Designing a nanobody against a DUF5333 family protein from Roseobacteraceae

The surface this nanobody covers on its target, a DUF5333 family protein from Roseobacteraceae, is built from helices and the loops beside them. Hydrophobic side chains lie toward the middle, with polar and charged residues around the rim. All structures and effects on binding described here are computer predictions, with no laboratory measurement behind them.

Target sequence: MAQAKQDPMMGAAALSAAIHIARDCDGIGLVGGQSEADFLQSASKTLKRQGFRRQAVLKLVYYSKAGVLAKATDQLLAGVGASLADKRALCGHGRKVVGANDLVGQFLERN

Starting nanobody: DVQLQASGGGSVQAGGSLRLSCVASQNISDFIFMGWYRQVPGSQRERVALILGDGTNYAGSVEGRFTISRDNAKNSIYLQMNNLKPEDSAVYYCRAASLFLYWGQGTQVTVSS

In silico complex, binder last:
Amino acid sequence: MAQAKQDPMMGAAALSAAIHIARDCDGIGLVGGQSEADFLQSASKTLKRQGFRRQAVLKLVYYSKAGVLAKATDQLLAGVGASLADKRALCGHGRKVVGANDLVGQFLERN
Amino acid sequence: DVQLQASGGGSVQAGGSLRLSCVASQNISDFIFMGWYRQVPGSQRERVALILGDGTNYAGSVEGRFTISRDNAKNSIYLQMNNLKPEDSAVYYCRAASLFLYWGQGTQVTVSS
């Protein structure tokens, strides 16, 4: 039900959240059955065009809790009662939005 | 703002073929993925075919009969639909994703027995 103007940082945060959901939540994967590596390879071109460098993308989804993008991911999840540290809440949200017209769910499908 | 214009739907007898086209208002190499979804009344949209990176993926019900393709120079993707069955009747939607969700208008495909 989010109708706000699109913000590239919010979109990147939603992508990060989706990747973590796909990693951690049974029965939910990335769209098209793609491996995380193949998905990120395709995504890096788009994120680079949006002003995100490849290293920033990799740090966000693989390695880092630091920086404004990581904080944006935590804030996005907190807004729906979830966090990366609470697998039950994270996967509950994932199941709610998988395959939906949703910033996070758009990257997810049931597998 | 991204616009997707889908075309190529129509009516055809079972066993026939149709080709759907979707033209984007921006360079399609900038999308994380593009694809085709379909919807029959009363159901959610379902994935039919998807291009992500160099890979393609198909729903099991269409594999071997449908082929998705991309032409970067024309900012377009296509869905070649062969050996059509009445079960393929649906509204077909072009979809693209960057950091945000984009859908084209639907195009009706009707396959009669």

Residues are numbered sequentially along each chain, without an antibody numbering scheme. At the start, CDR1 lies against the target helix carrying F39, T46 and R49, while CDR2 meets the target loop from V31 to Q34. CDR3 spans the target's P8 and Q106. Every substitution is made in the nanobody, and each round is compared with the current lead, initially the starting design.

Round 1 makes D30→H in CDR1, and predicted affinity stays about level. Aspartate forms a salt bridge with the target's R49. Histidine replaces it with a hydrogen bond, still rests against that arginine, and keeps the backbone hydrogen bond to the target's T46. A negative charge therefore seems dispensable here. The current lead is unchanged.

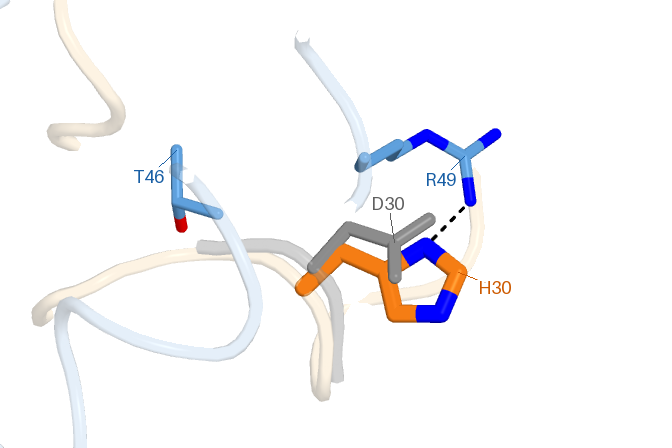
D30→H beside target T46 and R49, with the old side chain in gray, the new one in orange and target residues in blue. Each close-up shows one of several predicted models, with close polar atoms joined by dashes; the text goes by what most predictions agree on, which may be fewer bonds.

With D30→P/L52→N in round 2, computed binding goes down. Proline keeps the backbone bond to target T46 but has no polar group for R49. In CDR2, leucine had lain against the target's Q34, F39 and S42, whereas asparagine only hydrogen-bonds to Q34. The nanobody's I32 also loses its backbone bond to target S42. Either substitution could be responsible, and neither is kept.

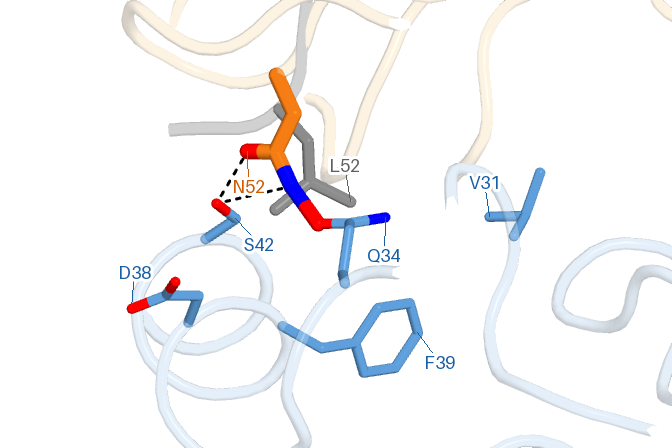
L52→N among target V31, Q34, D38, F39 and S42.

Round 3 tries L101→R in CDR3, and predicted affinity falls. Leucine touches the target's N101 and Q106 and bonds to Q106 through its backbone. Arginine reaches the target's L103 and hydrogen-bonds to the backbone of target N101, but the backbone bond to Q106 disappears. The long, charged side chain may pull the loop off that anchor. Leucine stays for now.

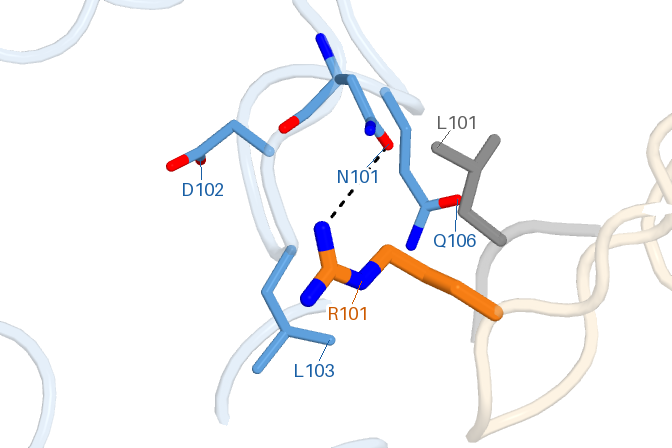
L101→R near target N101, D102, L103 and Q106.

Computed binding goes down sharply in round 4, with R95→Q/L99→Y in CDR3. In the current lead, R95 hydrogen-bonds to the backbone of target Q106, and L99 nestles among target P8, G11, L47 and Q50. The variant cannot be placed reliably on the target. Glutamine may be too short or tyrosine too bulky, but the two effects cannot be separated, and both are dropped.

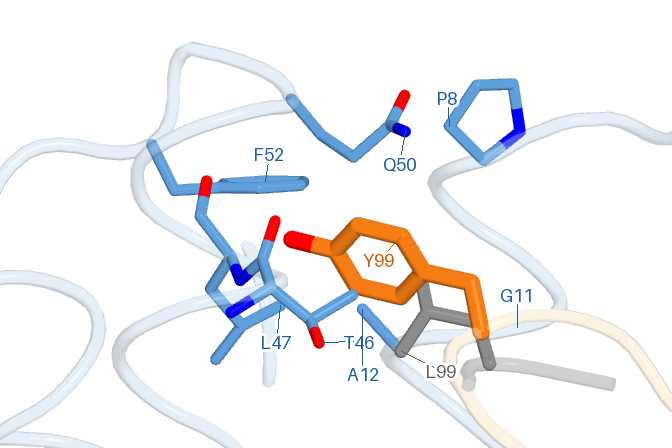
L99→Y with target P8, G11, A12, T46, L47, Q50 and F52.

Round 5 combines I32→L/L99→V, and predicted affinity falls steeply. Leucine at 32 still covers the target's F39, A43, T46 and F107, but the backbone bond to S42 is gone, as is the one from nanobody D30 to target T46. The shorter valine at 99 touches target G11 and Q50 without reaching P8 or L47. Both substitutions preserve hydrophobicity, so shape appears to matter at one or both sites. The pair is discarded.

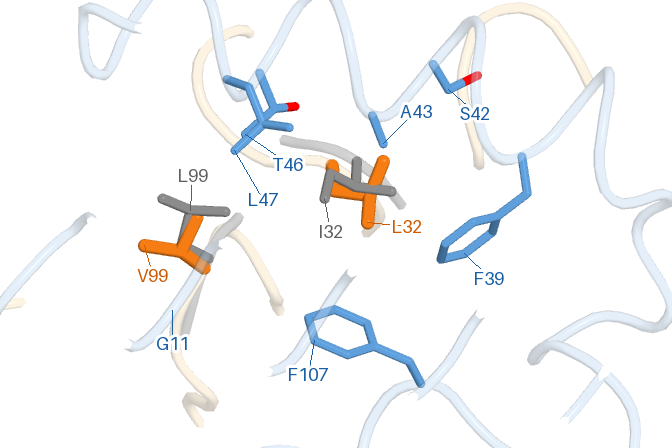
I32→L/L99→V with target G11, F39, S42, A43, T46, L47 and F107.

For L99→T/L101→E in round 6, computed binding goes far down. No dependable complex is modelled, leaving only the old contacts to reason from. Threonine is smaller and more polar than the leucine that reached target P8 and L47, and glutamate puts a charge where leucine lay against target N101 and Q106. Either could unsettle CDR3, and the current lead stands.

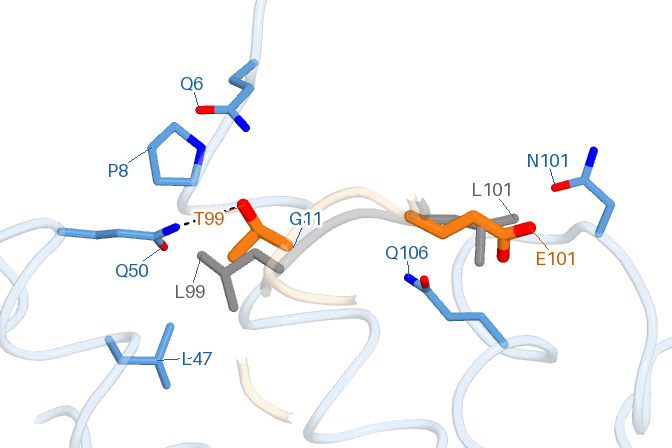
L99→T/L101→E near target Q6, P8, G11, L47, Q50, N101 and Q106.

Round 7 makes the single substitution I32→N, and predicted affinity falls by a wide margin. The binding arrangement becomes uncertain. Isoleucine sits on a largely nonpolar patch formed by target F39, A43, T46 and F107, where an amide would probably shed water without finding enough hydrogen-bond partners. With nothing else changed, the loss belongs to position 32, and isoleucine is retained.

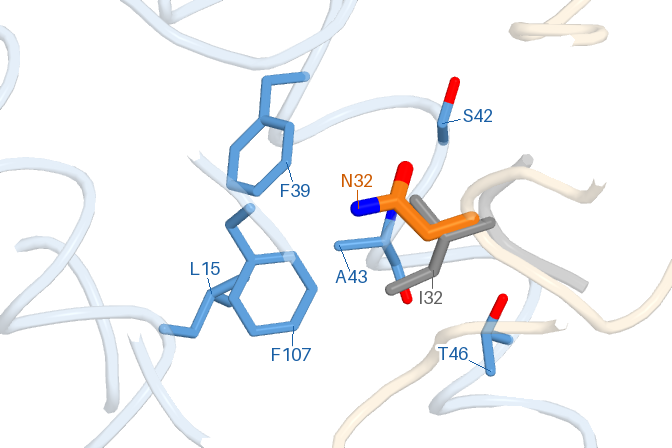
I32→N among target L15, F39, S42, A43, T46 and F107.

F33→Y/L101→N, in round 8, leaves computed binding roughly where it was. Tyrosine in CDR1 stays against target V31 and trades contact with F107 for a hydrogen bond to the backbone of Q106. The new asparagine keeps the backbone bond to target Q106 and adds a hydrogen bond to the target's own N101. Both positions seem to tolerate polar groups, though opposing effects could cancel. The pair is not adopted.

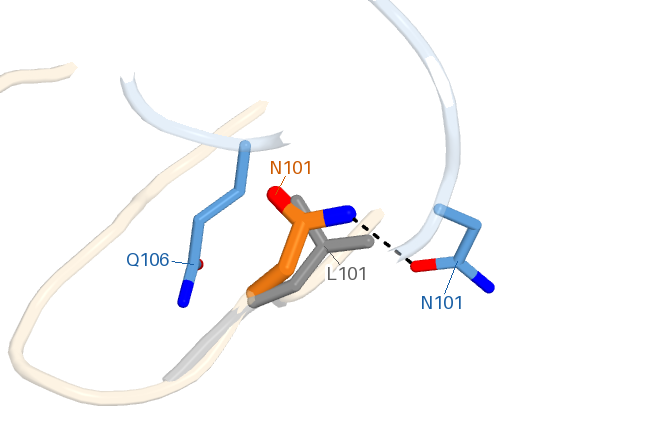
L101→N beside target N101 and Q106.

In round 9, D30→L/L52→P makes predicted affinity fall heavily. Leucine at 30 leans on target K45 and R49 but cannot form a salt bridge. Proline at 52 touches only target Q34, leaving F39 and S42. Backbone-mediated bonds from nanobody I32 to target S42 and from nanobody N57 to target G32 also vanish, although nanobody D54 gains one to G32. These shifts suggest that both loops sit differently, and neither substitution goes forward.

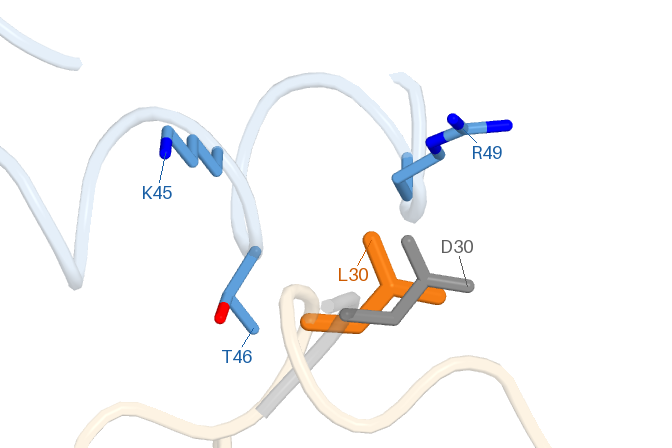
D30→L next to target K45, T46 and R49.

Round 10 introduces D30→N/I32→F, and computed binding goes down. Asparagine hydrogen-bonds to target R49, much as histidine did. Phenylalanine covers the same patch as isoleucine, with a backbone bond to target T46 in place of the one to S42. The ring may seat CDR1 less comfortably, but the contacts do not clearly explain the decline. The current lead remains.

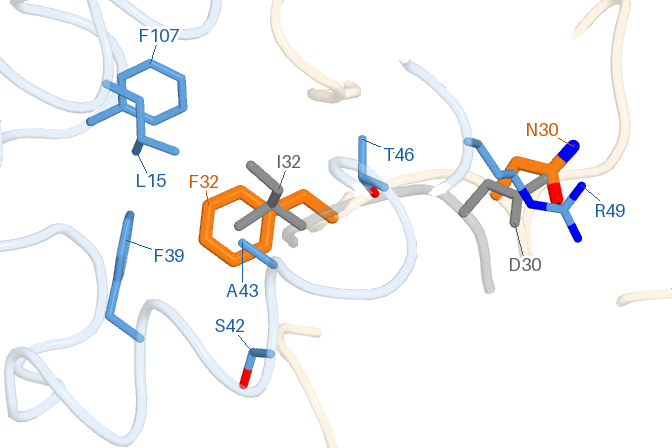
D30→N/I32→F with target L15, F39, S42, A43, T46, R49 and F107.

Predicted affinity falls sharply with I32→T/N57→G in round 11, and the model finds no convincing placement. Threonine is branched like isoleucine but brings a hydroxyl to the patch around target F39. Glycine removes the CDR2 side chain that hydrogen-bonded to the backbone of target G32. Round 7 makes position 32 a plausible cause, without clearing position 57. Both are set aside.

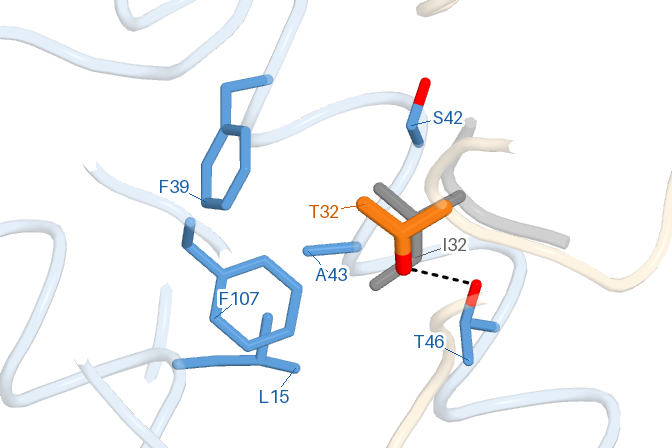
I32→T among target L15, F39, S42, A43, T46 and F107.

Round 12 pairs A97→V/L101→N in CDR3, and predicted affinity rises. Alanine only grazed the target's Q106 and F107, whereas valine rests on F107, a contact that nanobody I32 now gives up. Asparagine at 101 keeps the backbone bond to target Q106. Since L101→N brought no gain alongside F33→Y, better filling at 97 is an attractive explanation, though valine is not tested alone. Both substitutions enter the current lead.

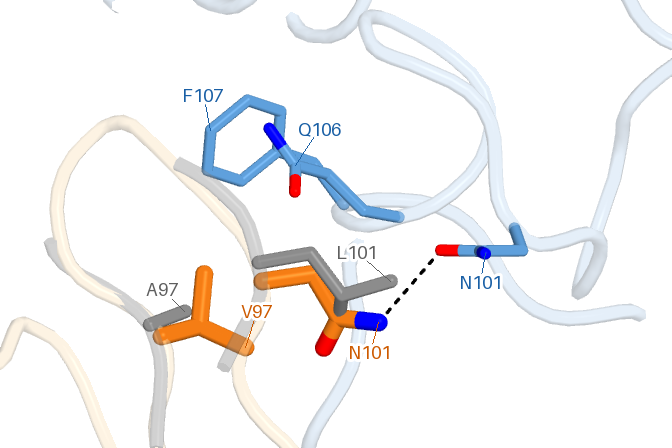
A97→V/L101→N against target N101, Q106 and F107.

With G55→S in round 13, computed binding goes up. Glycine in CDR2 could reach target Q34 only through its backbone, while serine hydrogen-bonds to it with a side chain. The nanobody's framework R47 also settles against target G32 and E109. A small hydroxyl plausibly suits this polar rim, and replacing glycine may steady the loop. This gain comes from a single substitution, which is carried forward.

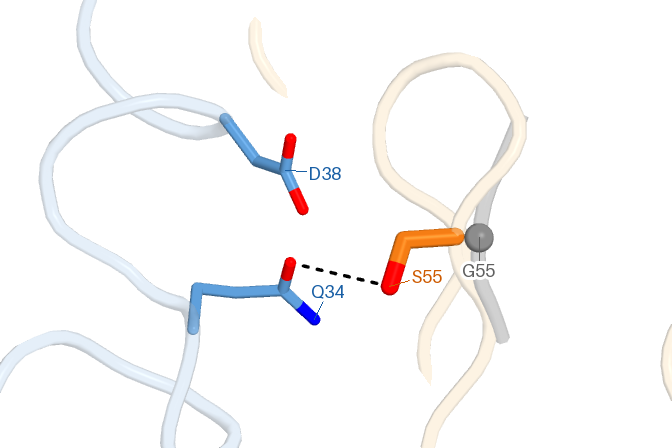
G55→S near target Q34 and D38.

Round 14 applies D30→H/N101→S, and predicted affinity rises. Histidine again exchanges the salt bridge with target R49 for a hydrogen bond. Serine bonds to target Q106 through both backbone and side chain, and framework W103 picks up a hydrogen bond to target N101, while nanobody R95 loses its bond to Q106. Histidine alone was neutral in round 1, which points toward serine, but the background has since changed. The pair joins the current lead.

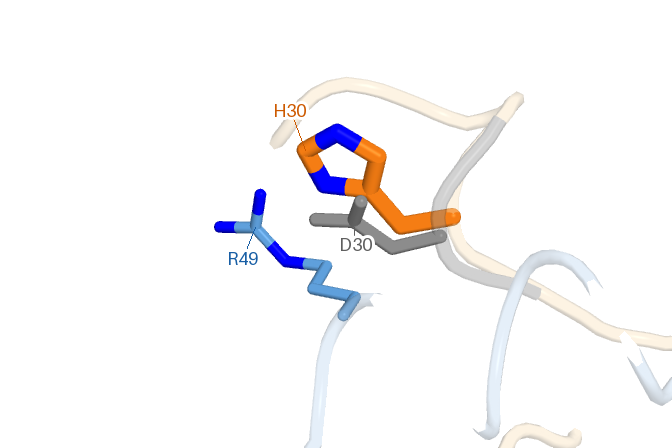
D30→H beside target R49.

After S55→T/N57→S in round 15, computed binding is essentially unchanged. Threonine preserves the hydrogen bond to target Q34, and serine both touches target G32 and bonds to its backbone, as asparagine did. This edge of CDR2 appears to accept different small polar residues that make the same bonds. The current lead keeps S55 and N57.

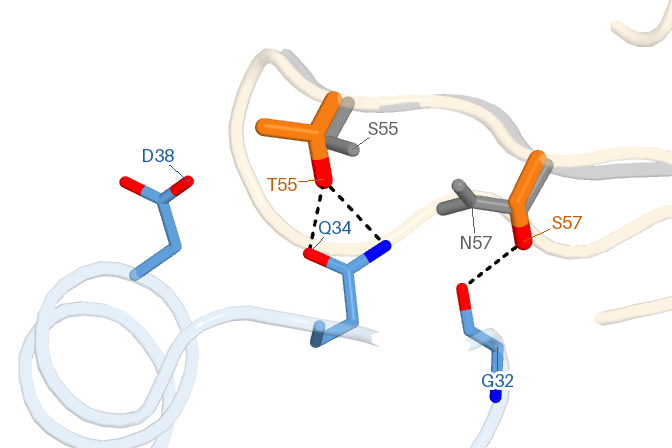
S55→T/N57→S along target G32, Q34 and D38.

Round 16 tests L50→H/R95→L, and computed binding goes down a long way. Histidine in CDR2 keeps leucine's contact with target V31 and adds G32, but places a polar ring against a nonpolar side chain. R95 by now only brushes the target, and leucine there makes no lasting contact. Nanobody V97 loses target Q106, and nanobody W103 loses its bond to target N101, so arginine may support CDR3 indirectly. Neither substitution is retained.

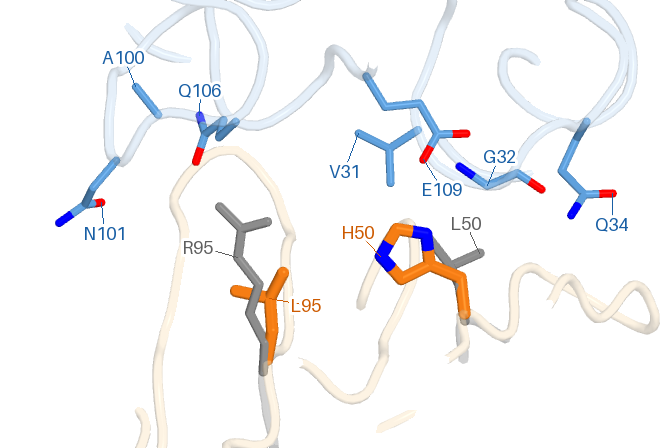
L50→H/R95→L with target V31, G32, Q34, A100, N101, Q106 and E109.

L52→S/R95→H gives a large fall in predicted affinity in round 17. Serine hydrogen-bonds to target Q34 and S42 but no longer covers F39, and histidine at 95 does not engage the target steadily. Nanobody S55 also loses its bond to target Q34. As in round 2, new polar bonds at 52 may be poor compensation for lost packing, though the change at 95 clouds that reading. The current lead holds.

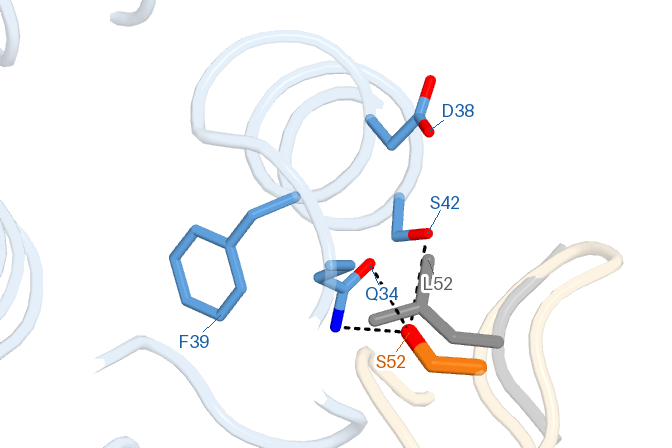
L52→S among target Q34, D38, F39 and S42.

In round 18, I32→V/R95→T sends computed binding steeply down, with no trustworthy structure to inspect. Isoleucine had covered target F39, A43 and T46, with backbone bonds to S42 and T46. Valine, one carbon smaller, may underfill that site, but the loss of arginine could equally be the cause. Both original residues stay.

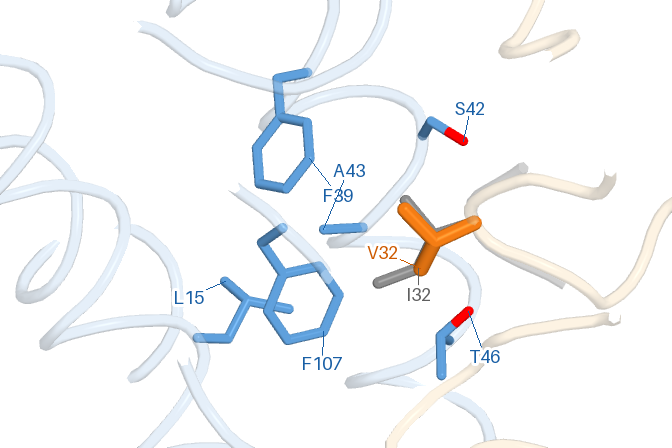
I32→V among target L15, F39, S42, A43, T46 and F107.

Round 19 makes L99→Y/F100→H, and predicted affinity falls greatly. The complex is again too uncertain to show new contacts. Tyrosine may crowd the space among target P8, G11, L47 and Q50, while histidine is smaller and more polar than the phenylalanine lying across target Q6, D7, G11 and L103. The pair is rejected.

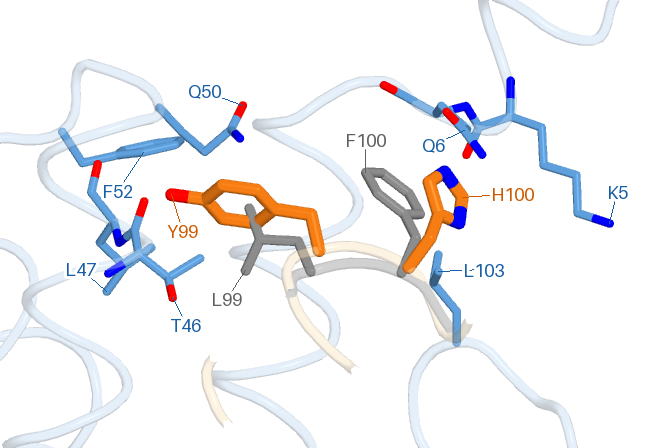
L99→Y/F100→H laid onto the earlier design's pose, with target K5, Q6, T46, L47, Q50, F52 and L103.

The best design overall comes from round 14 and differs from the start by D30→H/G55→S/A97→V/L101→S. Its predicted affinity is far higher than the starting nanobody's, and its interface is modelled with confidence.

Final nanobody: DVQLQASGGGSVQAGGSLRLSCVASQNISHFIFMGWYRQVPGSQRERVALILGDSTNYAGSVEGRFTISRDNAKNSIYLQMNNLKPEDSAVYYCRAVSLFSYWGQGTQVTVSS

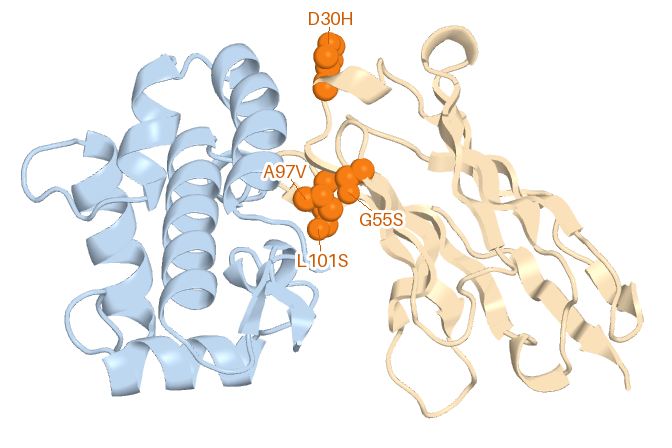
The whole final complex, with the target in pale blue, the nanobody in pale orange and side chains that differ from the start as orange spheres.

The predictions favor a closely fitted hydrophobic center. Nanobody I32 covers target F39, A43 and T46, L52 also meets target F39, L99 fits between target P8 and L47, and V97 rests on target F107. Every variant replacing nanobody I32, L52 or L99 has lower computed binding, although only I32→N is tested alone. Nanobody F33 and L50 against target V31, and F100 against target L103, extend this nonpolar surface.

Around the rim, the predictions favor compact, neutral hydrogen-bonding residues: serine at 55 for target Q34, asparagine or serine at 57 for the backbone of target G32, and serine at 101 for target Q106. Histidine or aspartate at 30 suits target R49. The backbone bonds to target S42, T46 and Q106 look worth preserving, as does the salt bridge from framework R47 to target E109.

The changes to avoid, on these predictions, are polar or differently shaped side chains at nanobody positions 32, 52 and 99, and arginine at 101. Nanobody R95 is also best left in place despite its scant final contact, since every pair that replaces it brings a large fall in predicted affinity.